# Fitting a helical minibinder to an ACT domain-containing protein

The site on this ACT domain-containing protein from Candidatus Micrarchaeota posed a problem of mixed chemistry. Its strands displayed hydrophobic side chains close to acidic and basic ones, so a partner had to cover nonpolar surface while accommodating charges of both signs. All structures and binding effects described here were computed, not measured.

Target sequence: MRELIVVAKDRVGLLAQISKILGDKNINIDSVSVETLGKDAIIHLVASRENEATKLLEDAGFKVTASDVIVLKIDDQPGELAKVALTLAEAGVNIRSVLFLRKEESKGLFAVKVNKPDKAVEILKDYL

Starting minibinder, 66 residues: DEVEKARELLERLRNSPNFDEDAEWLADFLSRVIDYVEKTGSERALTVLETVASIIRQILEEEENQ

A model of the two together, with the target as the first chain:
Amino acid sequence: MRELIVVAKDRVGLLAQISKILGDKNINIDSVSVETLGKDAIIHLVASRENEATKLLEDAGFKVTASDVIVLKIDDQPGELAKVALTLAEAGVNIRSVLFLRKEESKGLFAVKVNKPDKAVEILKDYL
Amino acid sequence: DEVEKARELLERLRNSPNFDEDAEWLADFLSRVIDYVEKTGSERALTVLETVASIIRQILEEEENQ
Repeated sequence: MRELIVVAKDRVGLLAQISKILGDKNINIDSVSVETLGKDAIIHLVASRENEATKLLEDAGFKVTASDVIVLKIDDQPGELAKVALTLAEAGVNIRSVLFLRKEESKGLFAVKVNKPDKAVEILKDYL
Repeated sequence: DEVEKARELLERLRNSPNFDEDAEWLADFLSRVIDYVEKTGSERALTVLETVASIIRQILEEEENQ
């Protein structure tokens, strides 16, 4: 699974424009995170039909890249995410980002990026 | 060495025959992120560096394939 990352000049209505472009083609945004660094914006998206979403945004003039993410299924109970984070930390794996995707039954699905993805997959296989 | 790779990308982008206003903004953004990494060394700064560098590599690879 891949997240899309959009970089742009920060401005009013930036996310609204992106959302409209994707929504006009019935592409769902499962998760979004916006961070700013000075006058620049970085938007992390998990969307349906990733390749089509990329093309639509690039055709609109946005700079887009994709990054692999690990999808974890974590019990929807207090402290469960902290257990996962601690397990990674004890193995020397640093978490770079976490995006909540959706709840399925009693579990939350999370898109996670780490500095050592092969190791994370090995130690977290019960959550995949 | 991530900073060194980013500086090499910055030079390649600035010397590209297709350097335009968007590329100029990306070059300036990467330059600002390099400064941020050098001053802080933070994982956040490194993550932003990798993101911007990835976009620049894509642009340069597309130029090579045309």

Helices 2 and 3 of the binder lay across the target's Ile5, Val7 and Ile42, with salt bridges reaching its Glu35, Asp40, Lys63 and Arg96. Each variant was made from the best design so far, called the working design, and compared with it.

## The strand face and its borders

In the I55W variant, predicted recognition of the target was far poorer. The binder's Ile55, on helix 3, had rested against the target's Val7, Lys63 and Thr65. With tryptophan there, the complex could not be modelled reliably, suggesting that the indole ring was too large for the space.

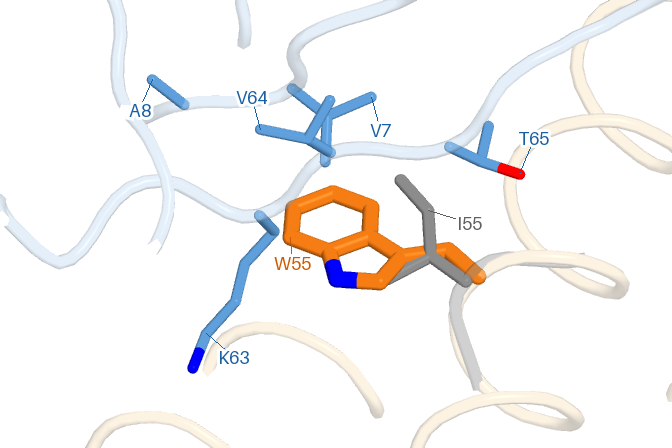
I55W laid onto the earlier design's pose near target Val7, Lys63 and Thr65, with the old side chain gray, the new one orange and target residues blue. Throughout, dashed lines are the polar contacts of just the one model drawn; the description keeps to bonds found in a majority of the models.

For L9A/E50D/S54A, the call was that predicted binding went down. Binder position 9, on helix 1, had no lasting target contact before or after. On helix 3, Asp50 kept the salt bridge that Glu50 had made to the target's Arg96, but Ala54 lacked the hydroxyl through which Ser54 had bonded to the target's Thr65. That loss may have contributed, although the edits were not separated.

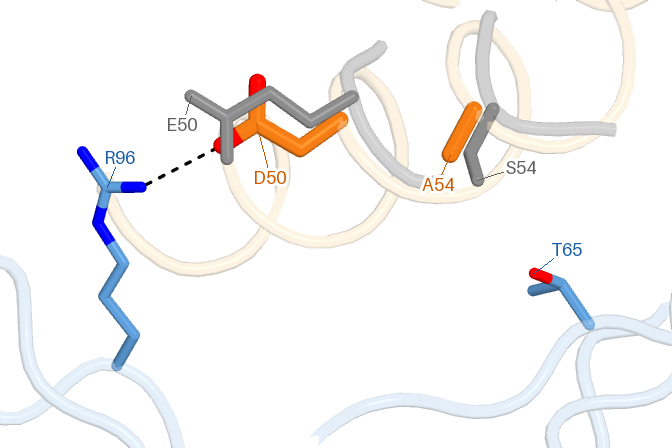
E50D and S54A with target Thr65 and Arg96.

Between F29V/L46Y/V48I and the working design, the predicted binding advantage went to the variant. On helix 2, Phe29 had covered the target's Val7, Asp40 and Ile42, whereas Val29 only grazed Asp40. On helix 3, Ile48 met the target's Ile42 as Val48 had, and position 46 stayed out of steady contact. The binder's Trp25 gained contact with the target's Lys63, and its Arg32 no longer sat near the like-charged target Lys39. The helices may have settled more comfortably, but no single edit could be credited. All three were carried forward.

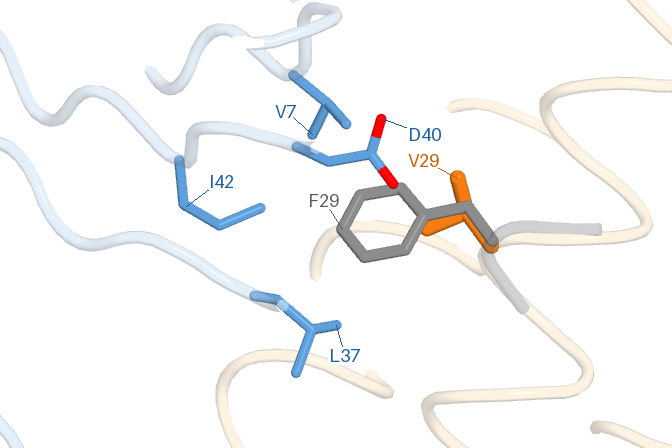
F29V with target Val7, Leu37, Asp40 and Ile42.

## Polar contacts at the target's Arg96 and His44

E43Q amounted to a predicted setback. The binder's Glu43, on helix 3, had leaned on the target's Asn94 and formed a salt bridge with its Arg96. Neutral glutamine offered Arg96 only a hydrogen bond, and the binder's Leu26 also lost touch with the target's Lys63. In this design, the negative charge seemed to matter.

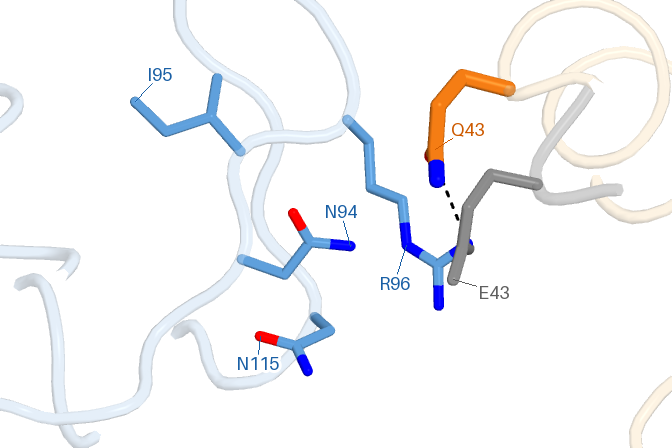
E43Q with target Asn94, Ile95 and Arg96.

The T51S variant's modelled binding outperformed that of the working design. Like the threonine it replaced on helix 3, Ser51 sat against the target's Ile5, but it also hydrogen-bonded to the target's His44. Removing the methyl group may have let the hydroxyl turn toward the histidine. Elsewhere, the binder's Glu2 gained a salt bridge to the target's Arg96 and its Glu43 a hydrogen bond to Asn94, while its Ser54 let go of Thr65. T51S joined the working design.

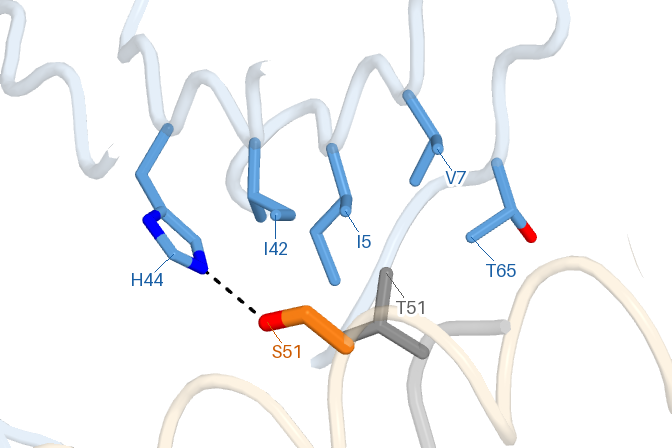
T51S with target Ile5, Ile42 and His44.

In the presence of E43Q, now on the Ser51 background, predicted binding appeared unaffected. The binder's Glu43 had bonded to the target's Asn94 and Arg96, whereas Gln43 merely brushed them and Ile95. Since the working design now also reached Arg96 through Glu2, the charge at position 43 may have become dispensable. Glutamate was retained.

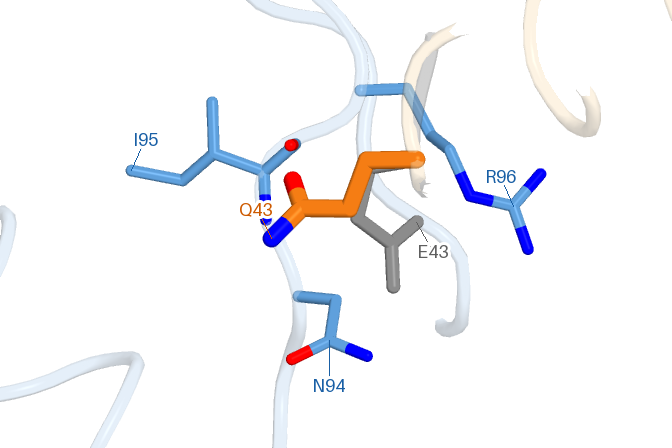
E43Q in the Ser51 background, with target Asn94, Ile95 and Arg96.

## Side chains along the hydrophobic patch and its rim

In the I55E variant, modelled recognition of the target was much poorer. The binder's Ile55 by now contacted the target's Ile5, Val7, Lys63, Val64 and Thr65, and glutamate left no dependable model of the complex. Burying a carboxylate means stripping away its water, a cost that the nearby lysine apparently could not repay.

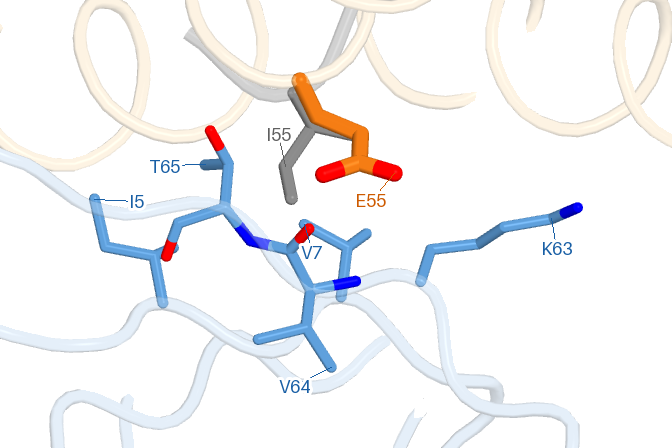
I55E with target Ile5, Val7, Lys63, Val64 and Thr65.

The call for K39R was that predicted binding stayed flat. Neither lysine nor arginine at this helix 2 position of the binder held a contact with the target, and the swap preserved the positive charge. The working design kept its lysine.

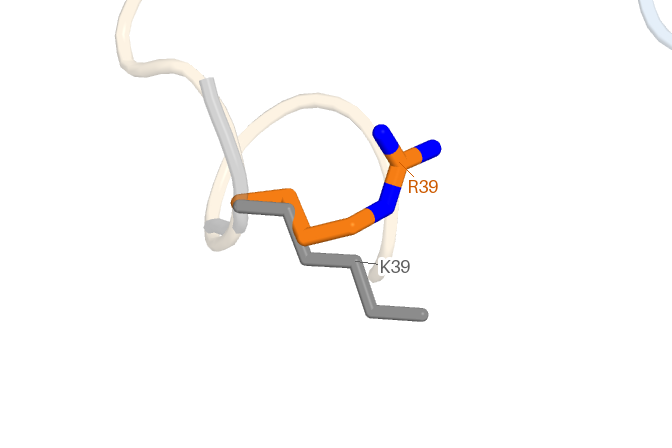
K39R, with no target residue close enough to be drawn.

When E50K was set against the working design, the working design held a large advantage in predicted binding. The binder's Glu50 had been only at the fringe of the target's Arg96, but Lys50 placed a positive charge near it. Repulsion was the likely cause: a position that made little contact could still do harm with the opposite charge.

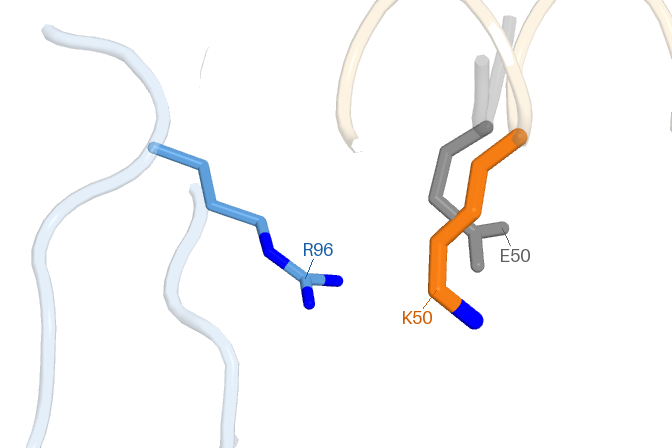
E50K with target Arg96.

V29E came out as a major predicted setback. The binder's Val29 had lain against the target's Asp40, and the glutamate variant could not be placed on the target with any certainty. A carboxylate here would probably have faced another acid, in surroundings made partly nonpolar by the target's Val7 and Ile42.

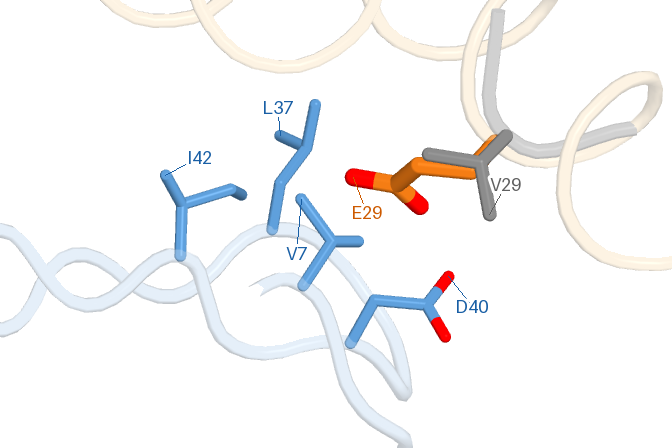
V29E with target Val7, Leu37, Asp40 and Ile42.

The W25D/T47D/I55D variant's computed binding fell far short of the working design's. On helix 2, Trp25 had spread over the target's Val7, Ala8 and Lys9 and hydrogen-bonded to its Asp40. On helix 3, Thr47 had bonded to the backbone of the target's Arg96, and Ile55 had covered the hydrophobic patch. With aspartate at all three positions, no trustworthy binding arrangement emerged. The damage could not be apportioned, though it agreed with the earlier result for an acid at position 55.

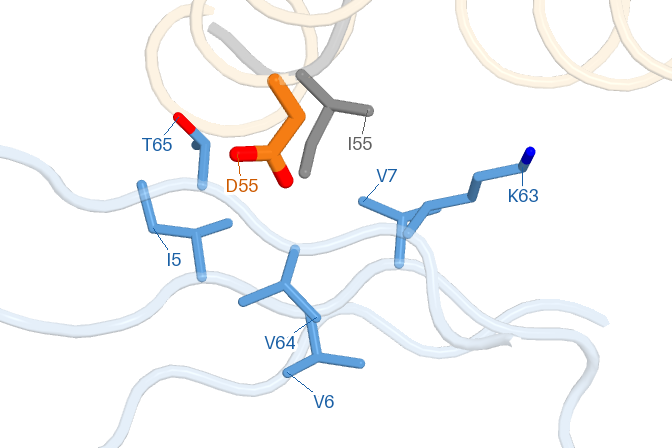
I55D laid onto the earlier design's pose, with target Ile5, Val7, Lys63 and Thr65.

With V33Q/E50D/Q58Y present, predicted binding appeared diminished. On helix 2, Gln33 touched the target's Leu37 as Val33 had, but the binder's Arg32 and Tyr36 lost their contacts with that residue. Asp50 grazed the target's Lys113 instead of its Arg96. The binder's Gln58, on helix 3, had hydrogen-bonded to the target's Val64 backbone and Thr65; Tyr58 still lay on Thr65 but bonded to the target's Glu58 instead. The looser hold on Leu37 was one possible cause among these changes.

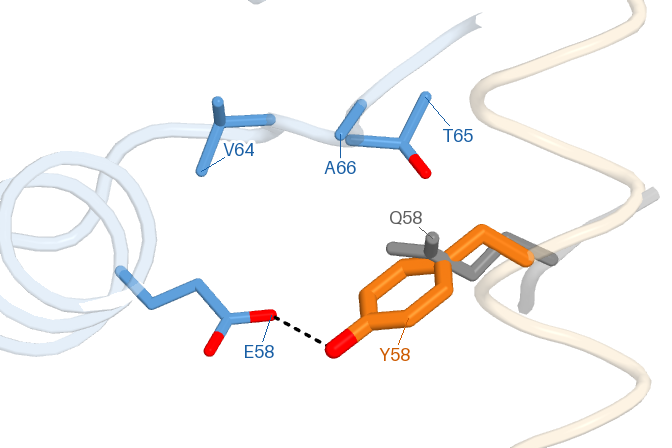
Q58Y with target Glu58, Val64 and Thr65.

In the E2R variant, recognition of the target was predicted to be far poorer. The binder's Glu2, on helix 1, had formed a salt bridge with the target's Arg96, and arginine replaced that attraction with a pair of like charges. As with E50K, a cation near Arg96 seemed costly.

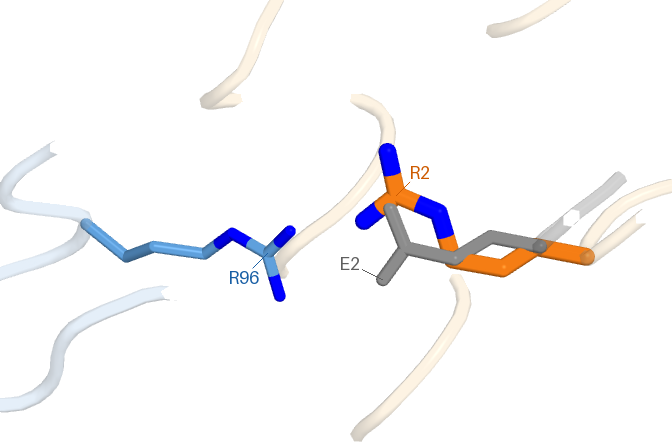
E2R with target Arg96.

## Both ends of the binder's helix 3

For I55V, the call was that predicted binding went up. Valine, one carbon smaller than isoleucine, kept contact with the target's Ile5, Val7 and Lys63 while giving up Val64 and Thr65. The binder's Leu26 now reached Val7 and Lys63, and its Ile59 reached Lys63, although its Gln58 lost its hydrogen bonds to Val64 and Thr65. A smaller nonpolar side chain plausibly let its neighbors close in, which also fitted the poor results with tryptophan and the acids. I55V was carried forward.

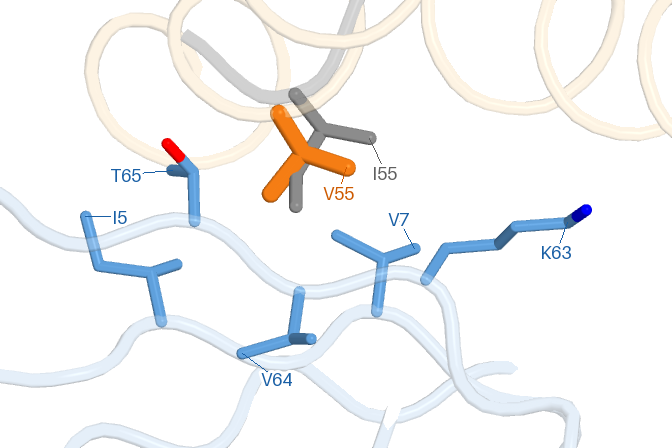
I55V with target Ile5, Val7, Lys63, Val64 and Thr65.

E43Q against this working design was a tie in predicted binding. The binder's Gln43 gave up the salt bridge to the target's Arg96, but preserved the hydrogen bond to its Asn94 and added one to the backbone of its Ile95. These bonds may have offset the lost charge. Glu43 stayed in place.

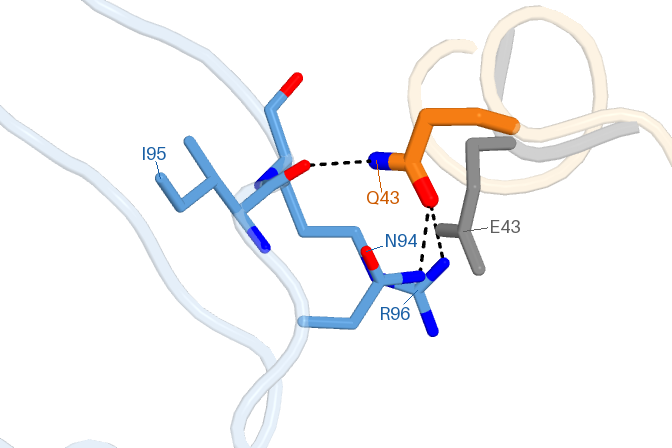
E43Q in the Val55 background, with target Asn94, Ile95 and Arg96.

L26G/R32E/E62K was, by prediction, a severe setback. On helix 2, Gly26 lost the contacts that Leu26 had made with the target's Val7 and Lys63, and glycine also tends to destabilize helices. Arg32 had paired with the target's Asp40 and bonded to its Leu37 backbone; Glu32 touched Leu37 and bonded to the Gly38 backbone, but brought a like charge close to Asp40. On helix 3, Lys62 turned Glu62's repulsion with the target's Glu58 into a salt bridge. Any benefit from that was apparently outweighed by one or both helix 2 edits.

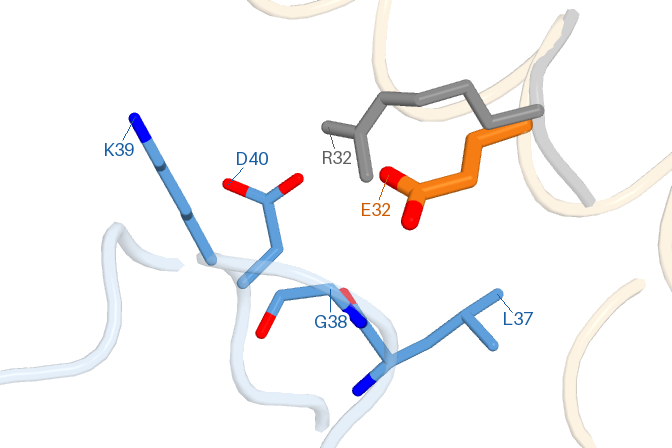
R32E with target Leu37, Gly38, Lys39 and Asp40.

The F19Y/E43Q/E62Q variant's modelled binding paralleled that of the working design. Binder position 19, in a loop, made no stable target contact with either ring. Gln43 traded the bonds to the target's Asn94 and Arg96 for a hydrogen bond to the Ile95 backbone and simple contact with Arg96. Gln62 replaced the like-charge encounter with the target's Glu58 by a hydrogen bond. The combination brought no net predicted gain and was not adopted.

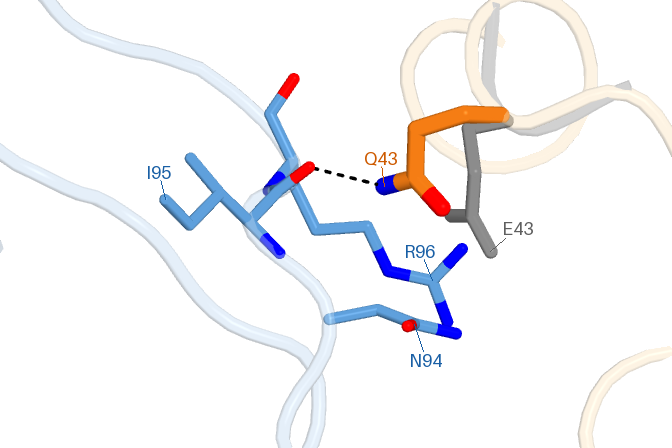
E43Q within the F19Y/E43Q/E62Q variant, with target Asn94, Ile95 and Arg96.

## The whole interface

The best design overall carried F29V/L46Y/V48I/T51S/I55V. Its predicted binding was far better than that of the starting design, and its interface was modelled with confidence.

Final sequence: DEVEKARELLERLRNSPNFDEDAEWLADVLSRVIDYVEKTGSERAYTILESVASVIRQILEEEENQ

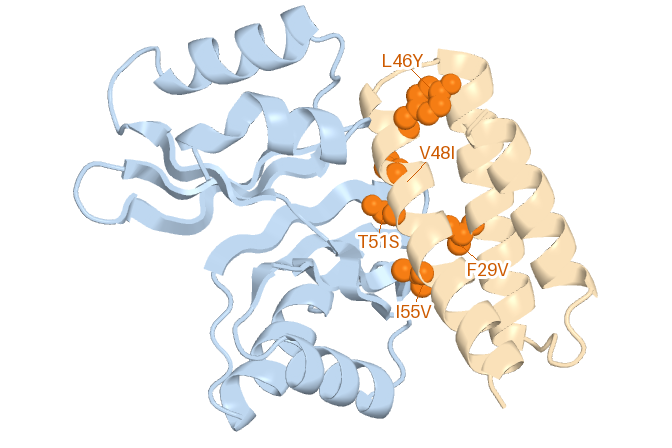
The whole final complex, with the target pale blue, the binder pale orange and side chains that differ from the start as orange spheres.

The predictions favored closely fitted nonpolar side chains over the target's Ile5, Val7 and Ile42. The binder's Trp25, Leu26, Ile48, Val52 and Val55 supplied this cover, with Val33 and Tyr36 resting on the target's Leu37. Position 55 did best with compact valine, and position 51 with a serine able to reach the target's His44. Valine suited position 29, though it arrived only together with other edits.

Around that patch, the modelled interface paired opposite charges: binder Asp22 with target Lys63, Arg32 with Asp40, Arg44 with Glu35, and Glu2, Glu43 and Glu50 with Arg96. Binder position 43 tolerated glutamine once Ser51 was present and Glu2 had engaged Arg96. The choices that the predictions most clearly disfavored were a bulky ring or an acid at binder position 55, an acid at 29 facing the target's Asp40, and a positive charge at 2 or 50 beside the target's Arg96.